Biochemist: The target is the mitochondrial palmitoyl-protein thioesterase ABHD10: MLTSSYRDTPSFLESSGGDRIAYRHRRGDGPTILWLGGFLSDMNGSKIAAISSVAAARGWDFLCFDYFAHGETGGVFEEARVGRWRDNVLAVADSLTEGPVVAVGSSMGGHMLSLLIRERPGKVQAAGFIAPAADFATKLMLPSLSPEGQRQLETTGVYMMPGYERPVPLSQAFFDEATGHEVLNAPIAFDGPVRILHGMKDDIVPWQHGVRLLEAFSTPDAQIQLIKDGDHRLSRDQDLALLVQMVAELHGN

The starting binder is a nanobody: EVQLVESGGGLVQAGDSLRLSCTASGRTSSIRAMAWFRQAPGKEREFVSVISLSSGSTDYADSVRGRFSISADSAKNTVYLQMNSLKPEDTAVYYCAVNKLFFGPLIRPEGEYHHWGQGTQVTVSS

Predicted complex (target, then binder):
Amino acid sequence: MLTSSYRDTPSFLESSGGDRIAYRHRRGDGPTILWLGGFLSDMNGSKIAAISSVAAARGWDFLCFDYFAHGETGGVFEEARVGRWRDNVLAVADSLTEGPVVAVGSSMGGHMLSLLIRERPGKVQAAGFIAPAADFATKLMLPSLSPEGQRQLETTGVYMMPGYERPVPLSQAFFDEATGHEVLNAPIAFDGPVRILHGMKDDIVPWQHGVRLLEAFSTPDAQIQLIKDGDHRLSRDQDLALLVQMVAELHGN
Amino acid sequence: EVQLVESGGGLVQAGDSLRLSCTASGRTSSIRAMAWFRQAPGKEREFVSVISLSSGSTDYADSVRGRFSISADSAKNTVYLQMNSLKPEDTAVYYCAVNKLFFGPLIRPEGEYHHWGQGTQVTVSS
Repeated sequence: MLTSSYRDTPSFLESSGGDRIAYRHRRGDGPTILWLGGFLSDMNGSKIAAISSVAAARGWDFLCFDYFAHGETGGVFEEARVGRWRDNVLAVADSLTEGPVVAVGSSMGGHMLSLLIRERPGKVQAAGFIAPAADFATKLMLPSLSPEGQRQLETTGVYMMPGYERPVPLSQAFFDEATGHEVLNAPIAFDGPVRILHGMKDDIVPWQHGVRLLEAFSTPDAQIQLIKDGDHRLSRDQDLALLVQMVAELHGN
Repeated sequence: EVQLVESGGGLVQAGDSLRLSCTASGRTSSIRAMAWFRQAPGKEREFVSVISLSSGSTDYADSVRGRFSISADSAKNTVYLQMNSLKPEDTAVYYCAVNKLFFGPLIRPEGEYHHWGQGTQVTVSS
């Protein structure tokens, strides 16, 4: 097994917006598989490991990165905005890929993938989604604010949402800015294949929200696979096998 | 609007078992998790147990872990708390609560719960 320092030494992209974006790039045959991670994620998850393993075995180009205020990119979370994360995606796609990509988005990464498709027509040749949280801030978080969250936003401007290790600060400014980045209010123009995996026991993003994303895409070459006992992570061995199958189909090899 | 009705409270002896029920009605489609809290006289209300209605995942306060079991009947919008090996320290008013939250841990502070029942008294005599 490789040491953590070897595996944790990412490369960095200096974006024009000023963010120093940490990334890992396994060079190989195109098209690049571009991974778009979720809210509060980093580059060390089991789904990334599964795709990285098949990419190594098949010789595929594989690229993943950390958004601002995530992982090795760092930054102060209170300064994060949906548009800033979108800009990180655009910087990575523009600077580190050559030609169209096969993009795979997990959770919040599904929102980011939808923004990439909109902002860079032709850049994504095929799109894979895992438990996608399109419009997560405005259609999932904001309508379900707790009484304490509402009180905090009204009195201090910041909801300290309970997190696993520490509270996650979500400001009124964060939610206000997110309204400019919604993708579900109109059709998403896209000519390539769309594949979605979603667990029916997902208690983070309802599976019906994955169906809503499917309906928004203009392409008829779009399918969702619902896993009746699947959770939000879809990280059981059988789930990871489905993920690898999806990526291989979208890649075409 | 969601309404919660608890039932099943009563007076029992130490070592006995008791089963509480909580039925949700109204706009129940937005409920993500249902929890039990309890409040003994003169004390703050404390978390007892929680279940996710979408995943079935459960969690418990340390003081009840191994003795209490939470379950759900989603077709009836009902949650049960099976309380075994009851102790006098379990004497409290037991409240059912629900939240609609996405993201974050299953155990949450009471301020994160959107709706509460009226409570049911459990008294455990020695």

Where do they meet?

Structural biologist: Numbering each chain sequentially, the binder's CDR2 sits against target D203. CDR3 covers target L140, M161 and I204, the stretch from S144 to E148, and Y159 and P162 through Y164. Every structure and outcome here is computed, with no experiment behind it.

Biochemist: After Y113L in CDR3, how well does the binder bind?

Structural biologist: Probably far less well than before. Y113 only grazes target P147, yet with leucine there is no reliable pose. That slight contact doesn't explain the loss; perhaps the ring supports the CDR3 loop itself.

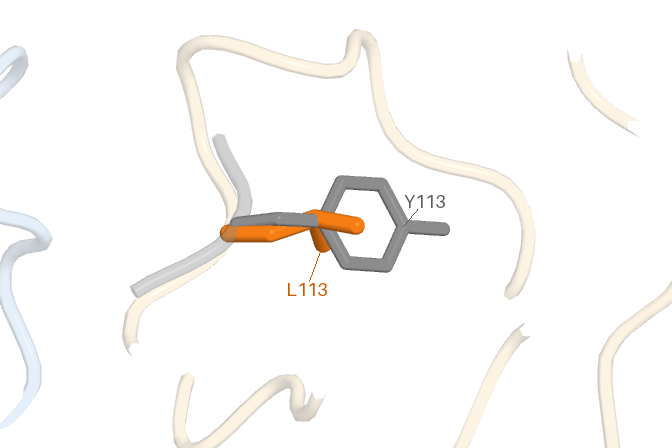
Y113L, with no target residue close enough to draw; close-ups show old side chains in gray, new ones in orange and target residues in blue. Throughout, dashed lines are the polar contacts of just the one model drawn; a bond that most other predictions lack is treated as absent in the text.

Biochemist: Would S54T in CDR2, with F102L and Y113K in CDR3, be a gain or a loss?

Structural biologist: A large predicted loss, again without a dependable pose. Originally S54 rests on target D203, and F102 on target L140 and I204. Removing Y113 is a suspect, given the previous candidate, but the three substitutions can't be separated.

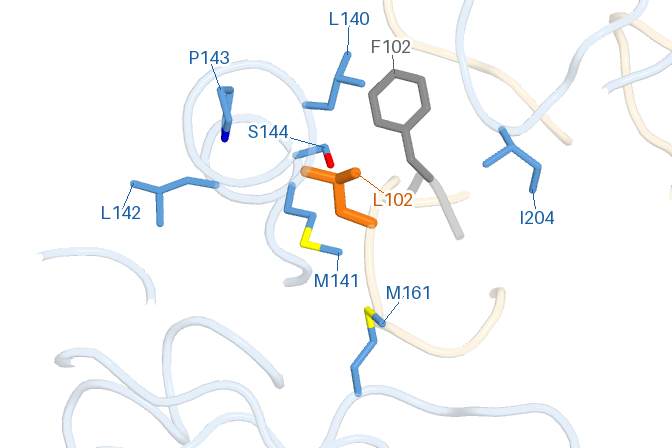
F102L laid onto the earlier design's pose, near target L140, M141, S144, M161 and I204.

Biochemist: How would you label S54Y with F103I: gain, loss or neutral?

Structural biologist: Loss, and a large one, as modelled. Y54 trades target D203 for D202, P206 and W207, hydrogen-bonding to Q208 and the W207 backbone. In CDR3, I103 keeps phenylalanine's contact with target M161 and adds M141 and I204. These new contacts don't account for the result, and either substitution could be responsible.

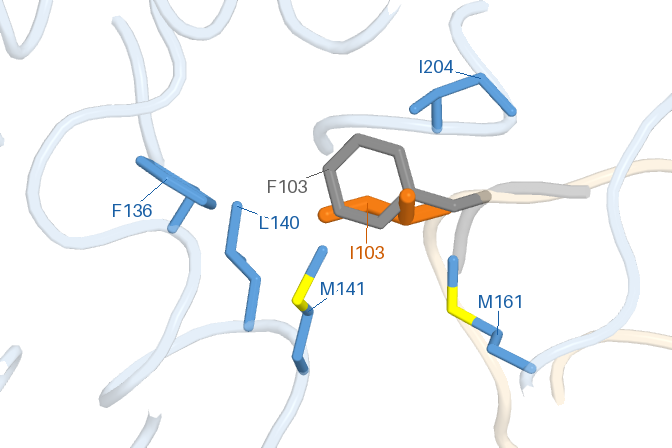
F103I with target F136, L140, M141, M161 and I204.

Biochemist: What is the impact of S55R, in CDR2, on binding strength?

Structural biologist: Predicted strength decreases. Serine's hydrogen bond to target D203 gives way to packing and a salt bridge, while binder S54 gains a hydrogen bond to the target's K201 backbone. The charges match, but a short hydroxyl may fit here better than a long, flexible side chain.

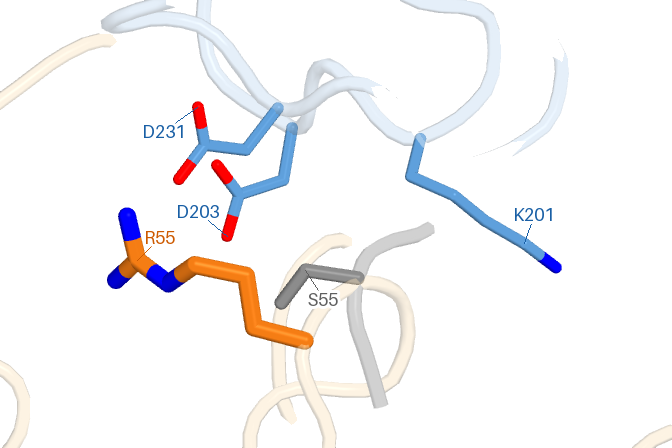
S55R with target K201, D203 and D231.

Biochemist: Does combining P105K, E112R and Y113I in CDR3 beat the best design so far?

Structural biologist: No, it's predicted to be a far poorer binder, with no trustworthy placement. P105 normally lies against target P162 and G163, while E112 hydrogen-bonds to target S146 and Y159. Arginine can't accept hydrogen bonds as glutamate does, but the proline and Y113 disappear too, so the cause is unresolved.

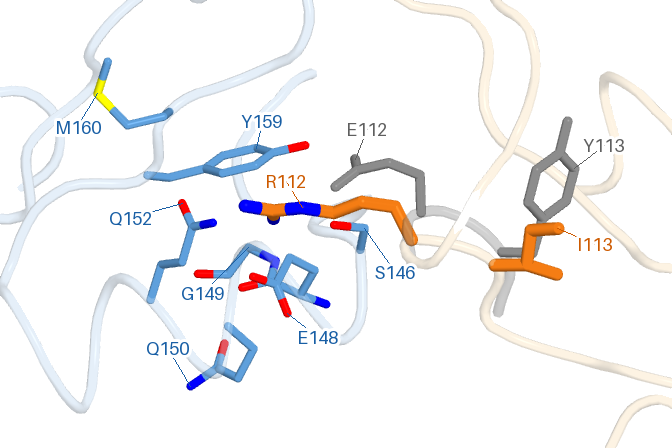
E112R and Y113I laid onto the earlier design's pose, near target S146, E148, G149 and Y159.

Biochemist: Does S54V leave binding better or worse?

Structural biologist: Better, by prediction, and it becomes the best design so far. Serine only leans on target D203, whereas valine touches both D203 and K201. Even charged residues offer nonpolar carbons, and a compact branched side chain plausibly covers them well.

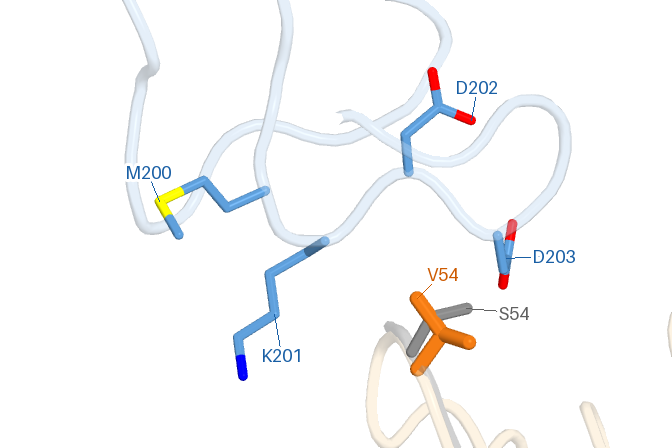
S54V beside target M200, K201, D202 and D203.

Biochemist: With V54 in place, how does it bind after S52A in CDR2 and G111F in CDR3?

Structural biologist: Probably less well than before. Alanine still touches target D203 but cannot make serine's hydrogen bond. G111's backbone bond to target E148 goes too, as F111 rests against E148 and bonds through its backbone to S146. Binder L101 and E112 stop packing against target S146, and H114 leaves P147, though S55 and I107 gain contacts. Either the missing hydroxyl or a shifted CDR3 could be the cost.

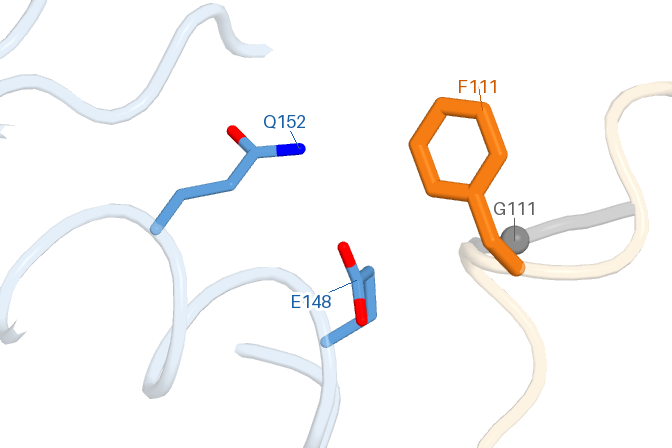
G111F with target E148 and Q152.

Biochemist: Would K100E with I107T, both in CDR3, be a gain or a loss?

Structural biologist: A predicted gain, and both are carried forward. K100 only brushes target S144, while E100 hydrogen-bonds to it through its own backbone. Position 107 has no lasting target contact before or after. The loop may settle more favorably, but neither substitution can take the credit alone.

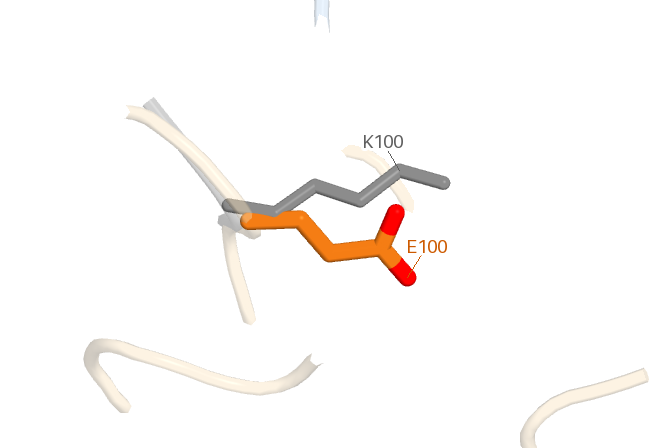
K100E, with no target residue near enough to be drawn.

Biochemist: Is S55T with Y113F a gain, a loss or neutral?

Structural biologist: A large loss in the prediction. S55 hydrogen-bonds to target D203 through both side chain and backbone; threonine merely touches it. F113 skims target P147 just as tyrosine does. Binder S52 also loses its bond to D203, G104 its bond to target Y164, and P105 its contact with target P162. Both substitutions look conservative, but threonine's extra methyl might disturb the bonds around D203, or the tyrosine hydroxyl might matter to the loop.

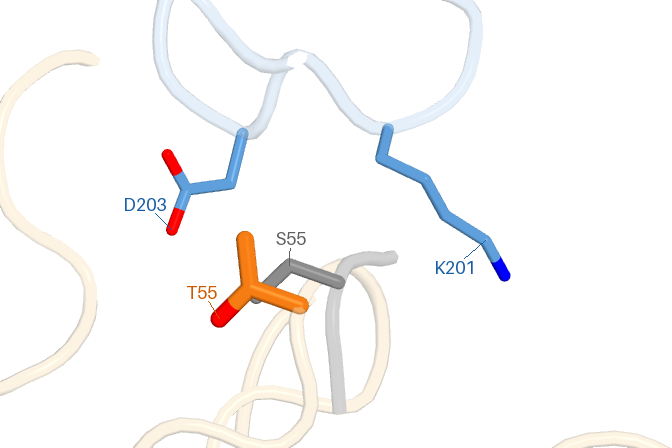
S55T with target K201 and D203.

Biochemist: What do E100H and H114M, in CDR3, do to binding strength?

Structural biologist: Computed strength drops sharply. H100 loses the backbone bond to target S144. H114 hydrogen-bonds to the backbone of target S144 and L145, which methionine cannot replicate; it keeps only the P147 contact. Binder F102 loses target L140 and S144, and G104 loses Y164. A new salt bridge from binder R32 to target D203 evidently doesn't compensate. I suspect the lost hydrogen bonds, without knowing which substitution matters more.

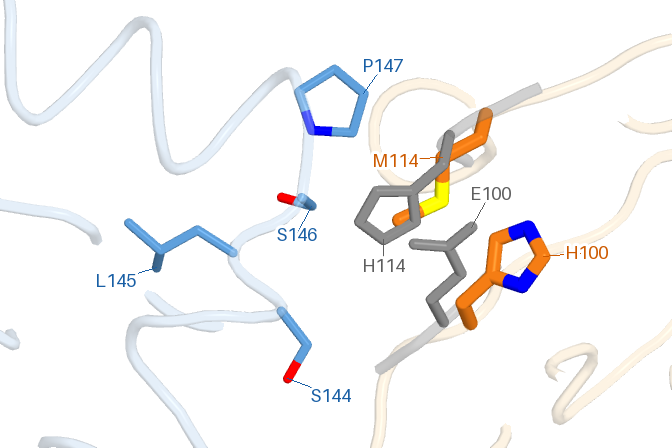
H114M and E100H along target S144, L145, S146 and P147.

Biochemist: Is the V54A version a better binder than the best design so far?

Structural biologist: No, it's expected to be poorer. Alanine still reaches target K201 and D203, but presumably covers less of them. Binder R32 also loses its hydrogen bond to the D203 backbone, although F102 picks up target I204. Valine stays.

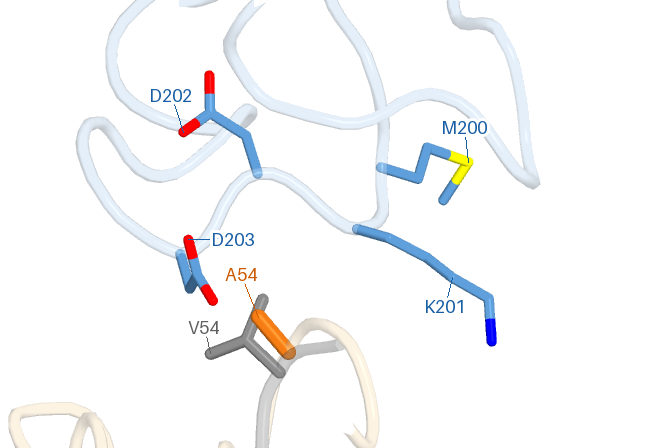
V54A beside target M200, K201, D202 and D203.

Biochemist: Do R32K in CDR1, S55G and F102H together leave binding better or worse?

Structural biologist: Far worse, as modelled. K32 drops arginine's bond to the target's D203 backbone, and G55 gives up both of serine's bonds to D203. H102 keeps contact with target L140 and P206 and makes a backbone bond to S144. Loosening the hold on D203 is a plausible cause, though a polar ring beside L140 could contribute.

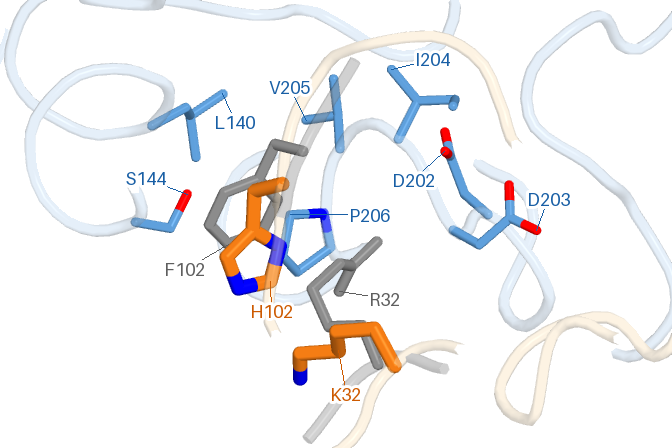
F102H and R32K with target L140, S144 and D202 through P206.

Biochemist: After E100D and F103N, how well does it bind?

Structural biologist: Probably much less well; no convincing pose emerges. In the best design so far, F103 nestles among target F136, L140, M141 and I204, a nonpolar setting ill suited to asparagine's amide. That is my main suspect, but shortening E100, whose backbone bonds to target S144, may matter too.

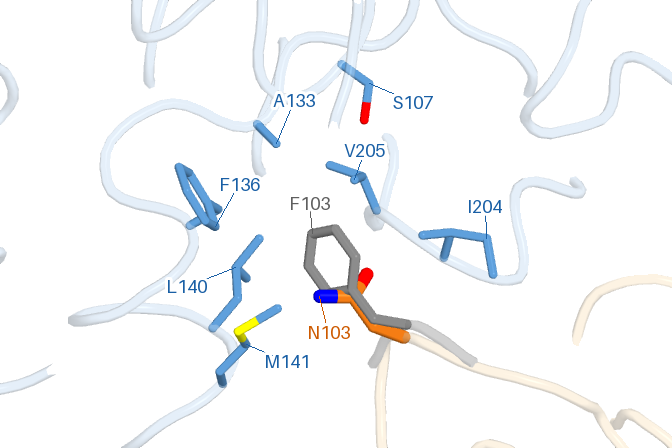
F103N laid onto the earlier design's pose, among target A133, F136, L140, M141, I204 and V205.

Biochemist: Would L101V, in CDR3, be a gain or a loss?

Structural biologist: Neither one, by prediction. Valine rests on target S146 as leucine does, although binder F102 loses contact with target L140. Leucine's extra length seems dispensable, and the best design so far is unchanged.

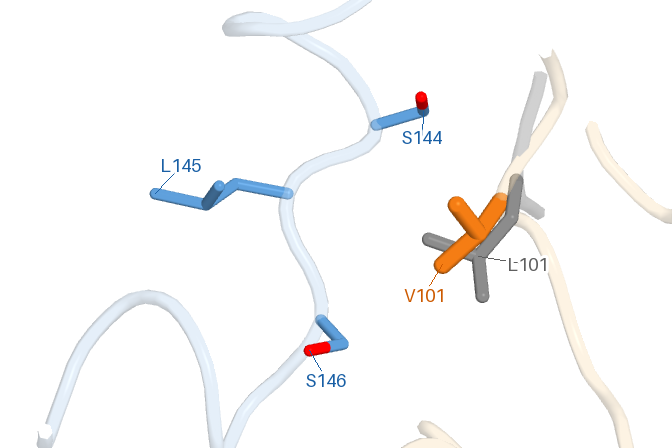
L101V next to target S144, L145 and S146.

Biochemist: How would you label L101V combined with F102V and P105Q?

Structural biologist: A predicted gain, and all three are kept. V101 stays on target S146. V102 retains phenylalanine's contacts with target L140, S144 and P206 and adds a backbone bond to S144. Q105 keeps target G163 and Y164 but leaves P162. Binder F103 now also reaches target F39 and A133, although R32 and G104 lose their bonds to the target. A smaller neighbor may let F103 sit deeper. Since L101V alone is neutral, the gain probably involves F102V, P105Q or the combination.

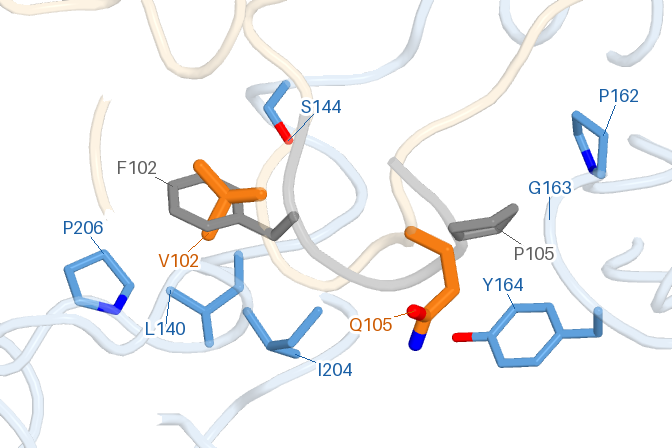
F102V and P105Q with target L140, S144, P162, G163, Y164 and P206.

Biochemist: What is the impact of R32M, P109D and E112D on binding strength?

Structural biologist: Predicted strength decreases, so none is kept. R32 by now only skims the target around D203, and methionine settles against that residue. In CDR3, D109 loses proline's contact with target P162. D112 still hydrogen-bonds to target S146 but loses Y159 and P162, presumably being too short. Binder T107, which has come to touch P162, loses it as well. Uncovering that patch may explain the decline, though no substitution is isolated.

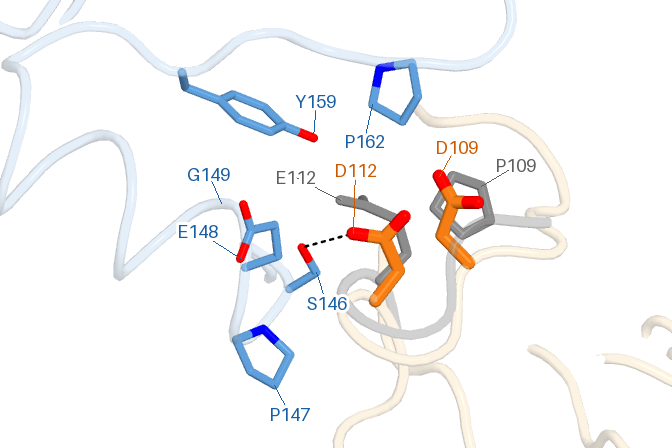
E112D and P109D with target S146, E148, Y159 and P162.

Biochemist: Which design is best overall?

Structural biologist: The one carrying S54V, K100E, L101V, F102V, P105Q and I107T. Its modelled interface is confident, and it is predicted to bind far better than the start.

Its sequence is: EVQLVESGGGLVQAGDSLRLSCTASGRTSSIRAMAWFRQAPGKEREFVSVISLVSGSTDYADSVRGRFSISADSAKNTVYLQMNSLKPEDTAVYYCAVNEVVFGQLTRPEGEYHHWGQGTQVTVSS

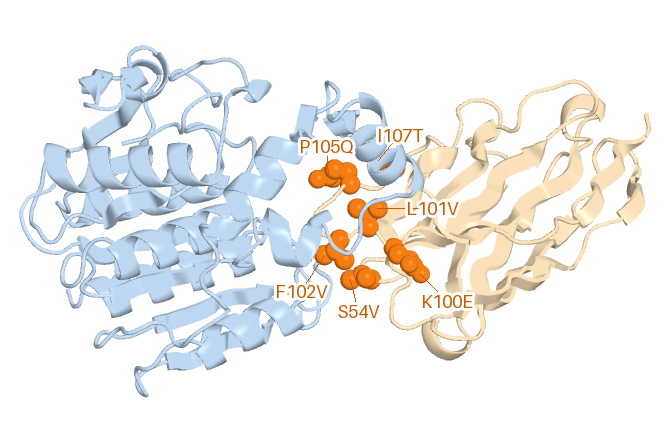
The final complex, with the target pale blue, the binder pale orange and side chains that differ from the start as orange spheres.

Biochemist: So what does this target want from a binder?

Structural biologist: The predictions favor small hydroxyl side chains, S52 and S55, bonding to target D203, with valine at 54 against K201 and D203. They favor F103 in the nonpolar pocket of target F39, A133, F136, L140, M141, I204 and V205, preceded by compact valines at 101 and 102. Along the target's S144 to E148 stretch, they favor hydrogen bonds from H114, the V102 and G111 backbones, and a glutamate at 112 long enough to reach both S146 and Y159. Binder T107 and P109 cover target P162, and Q105 lies on G163 and Y164. E100 belongs to the favored design too, though its own contribution is unresolved.

The clearest substitutions to avoid are leucine at 113, despite tyrosine's slight contact, arginine at 55 and alanine at 54. Evidence from combined substitutions also argues, less firmly, against other replacements of Y113, a polar residue at 103, bulk at 54 or 111, and giving up the hydrogen-bonding side chains at 52, 55, 112 and 114.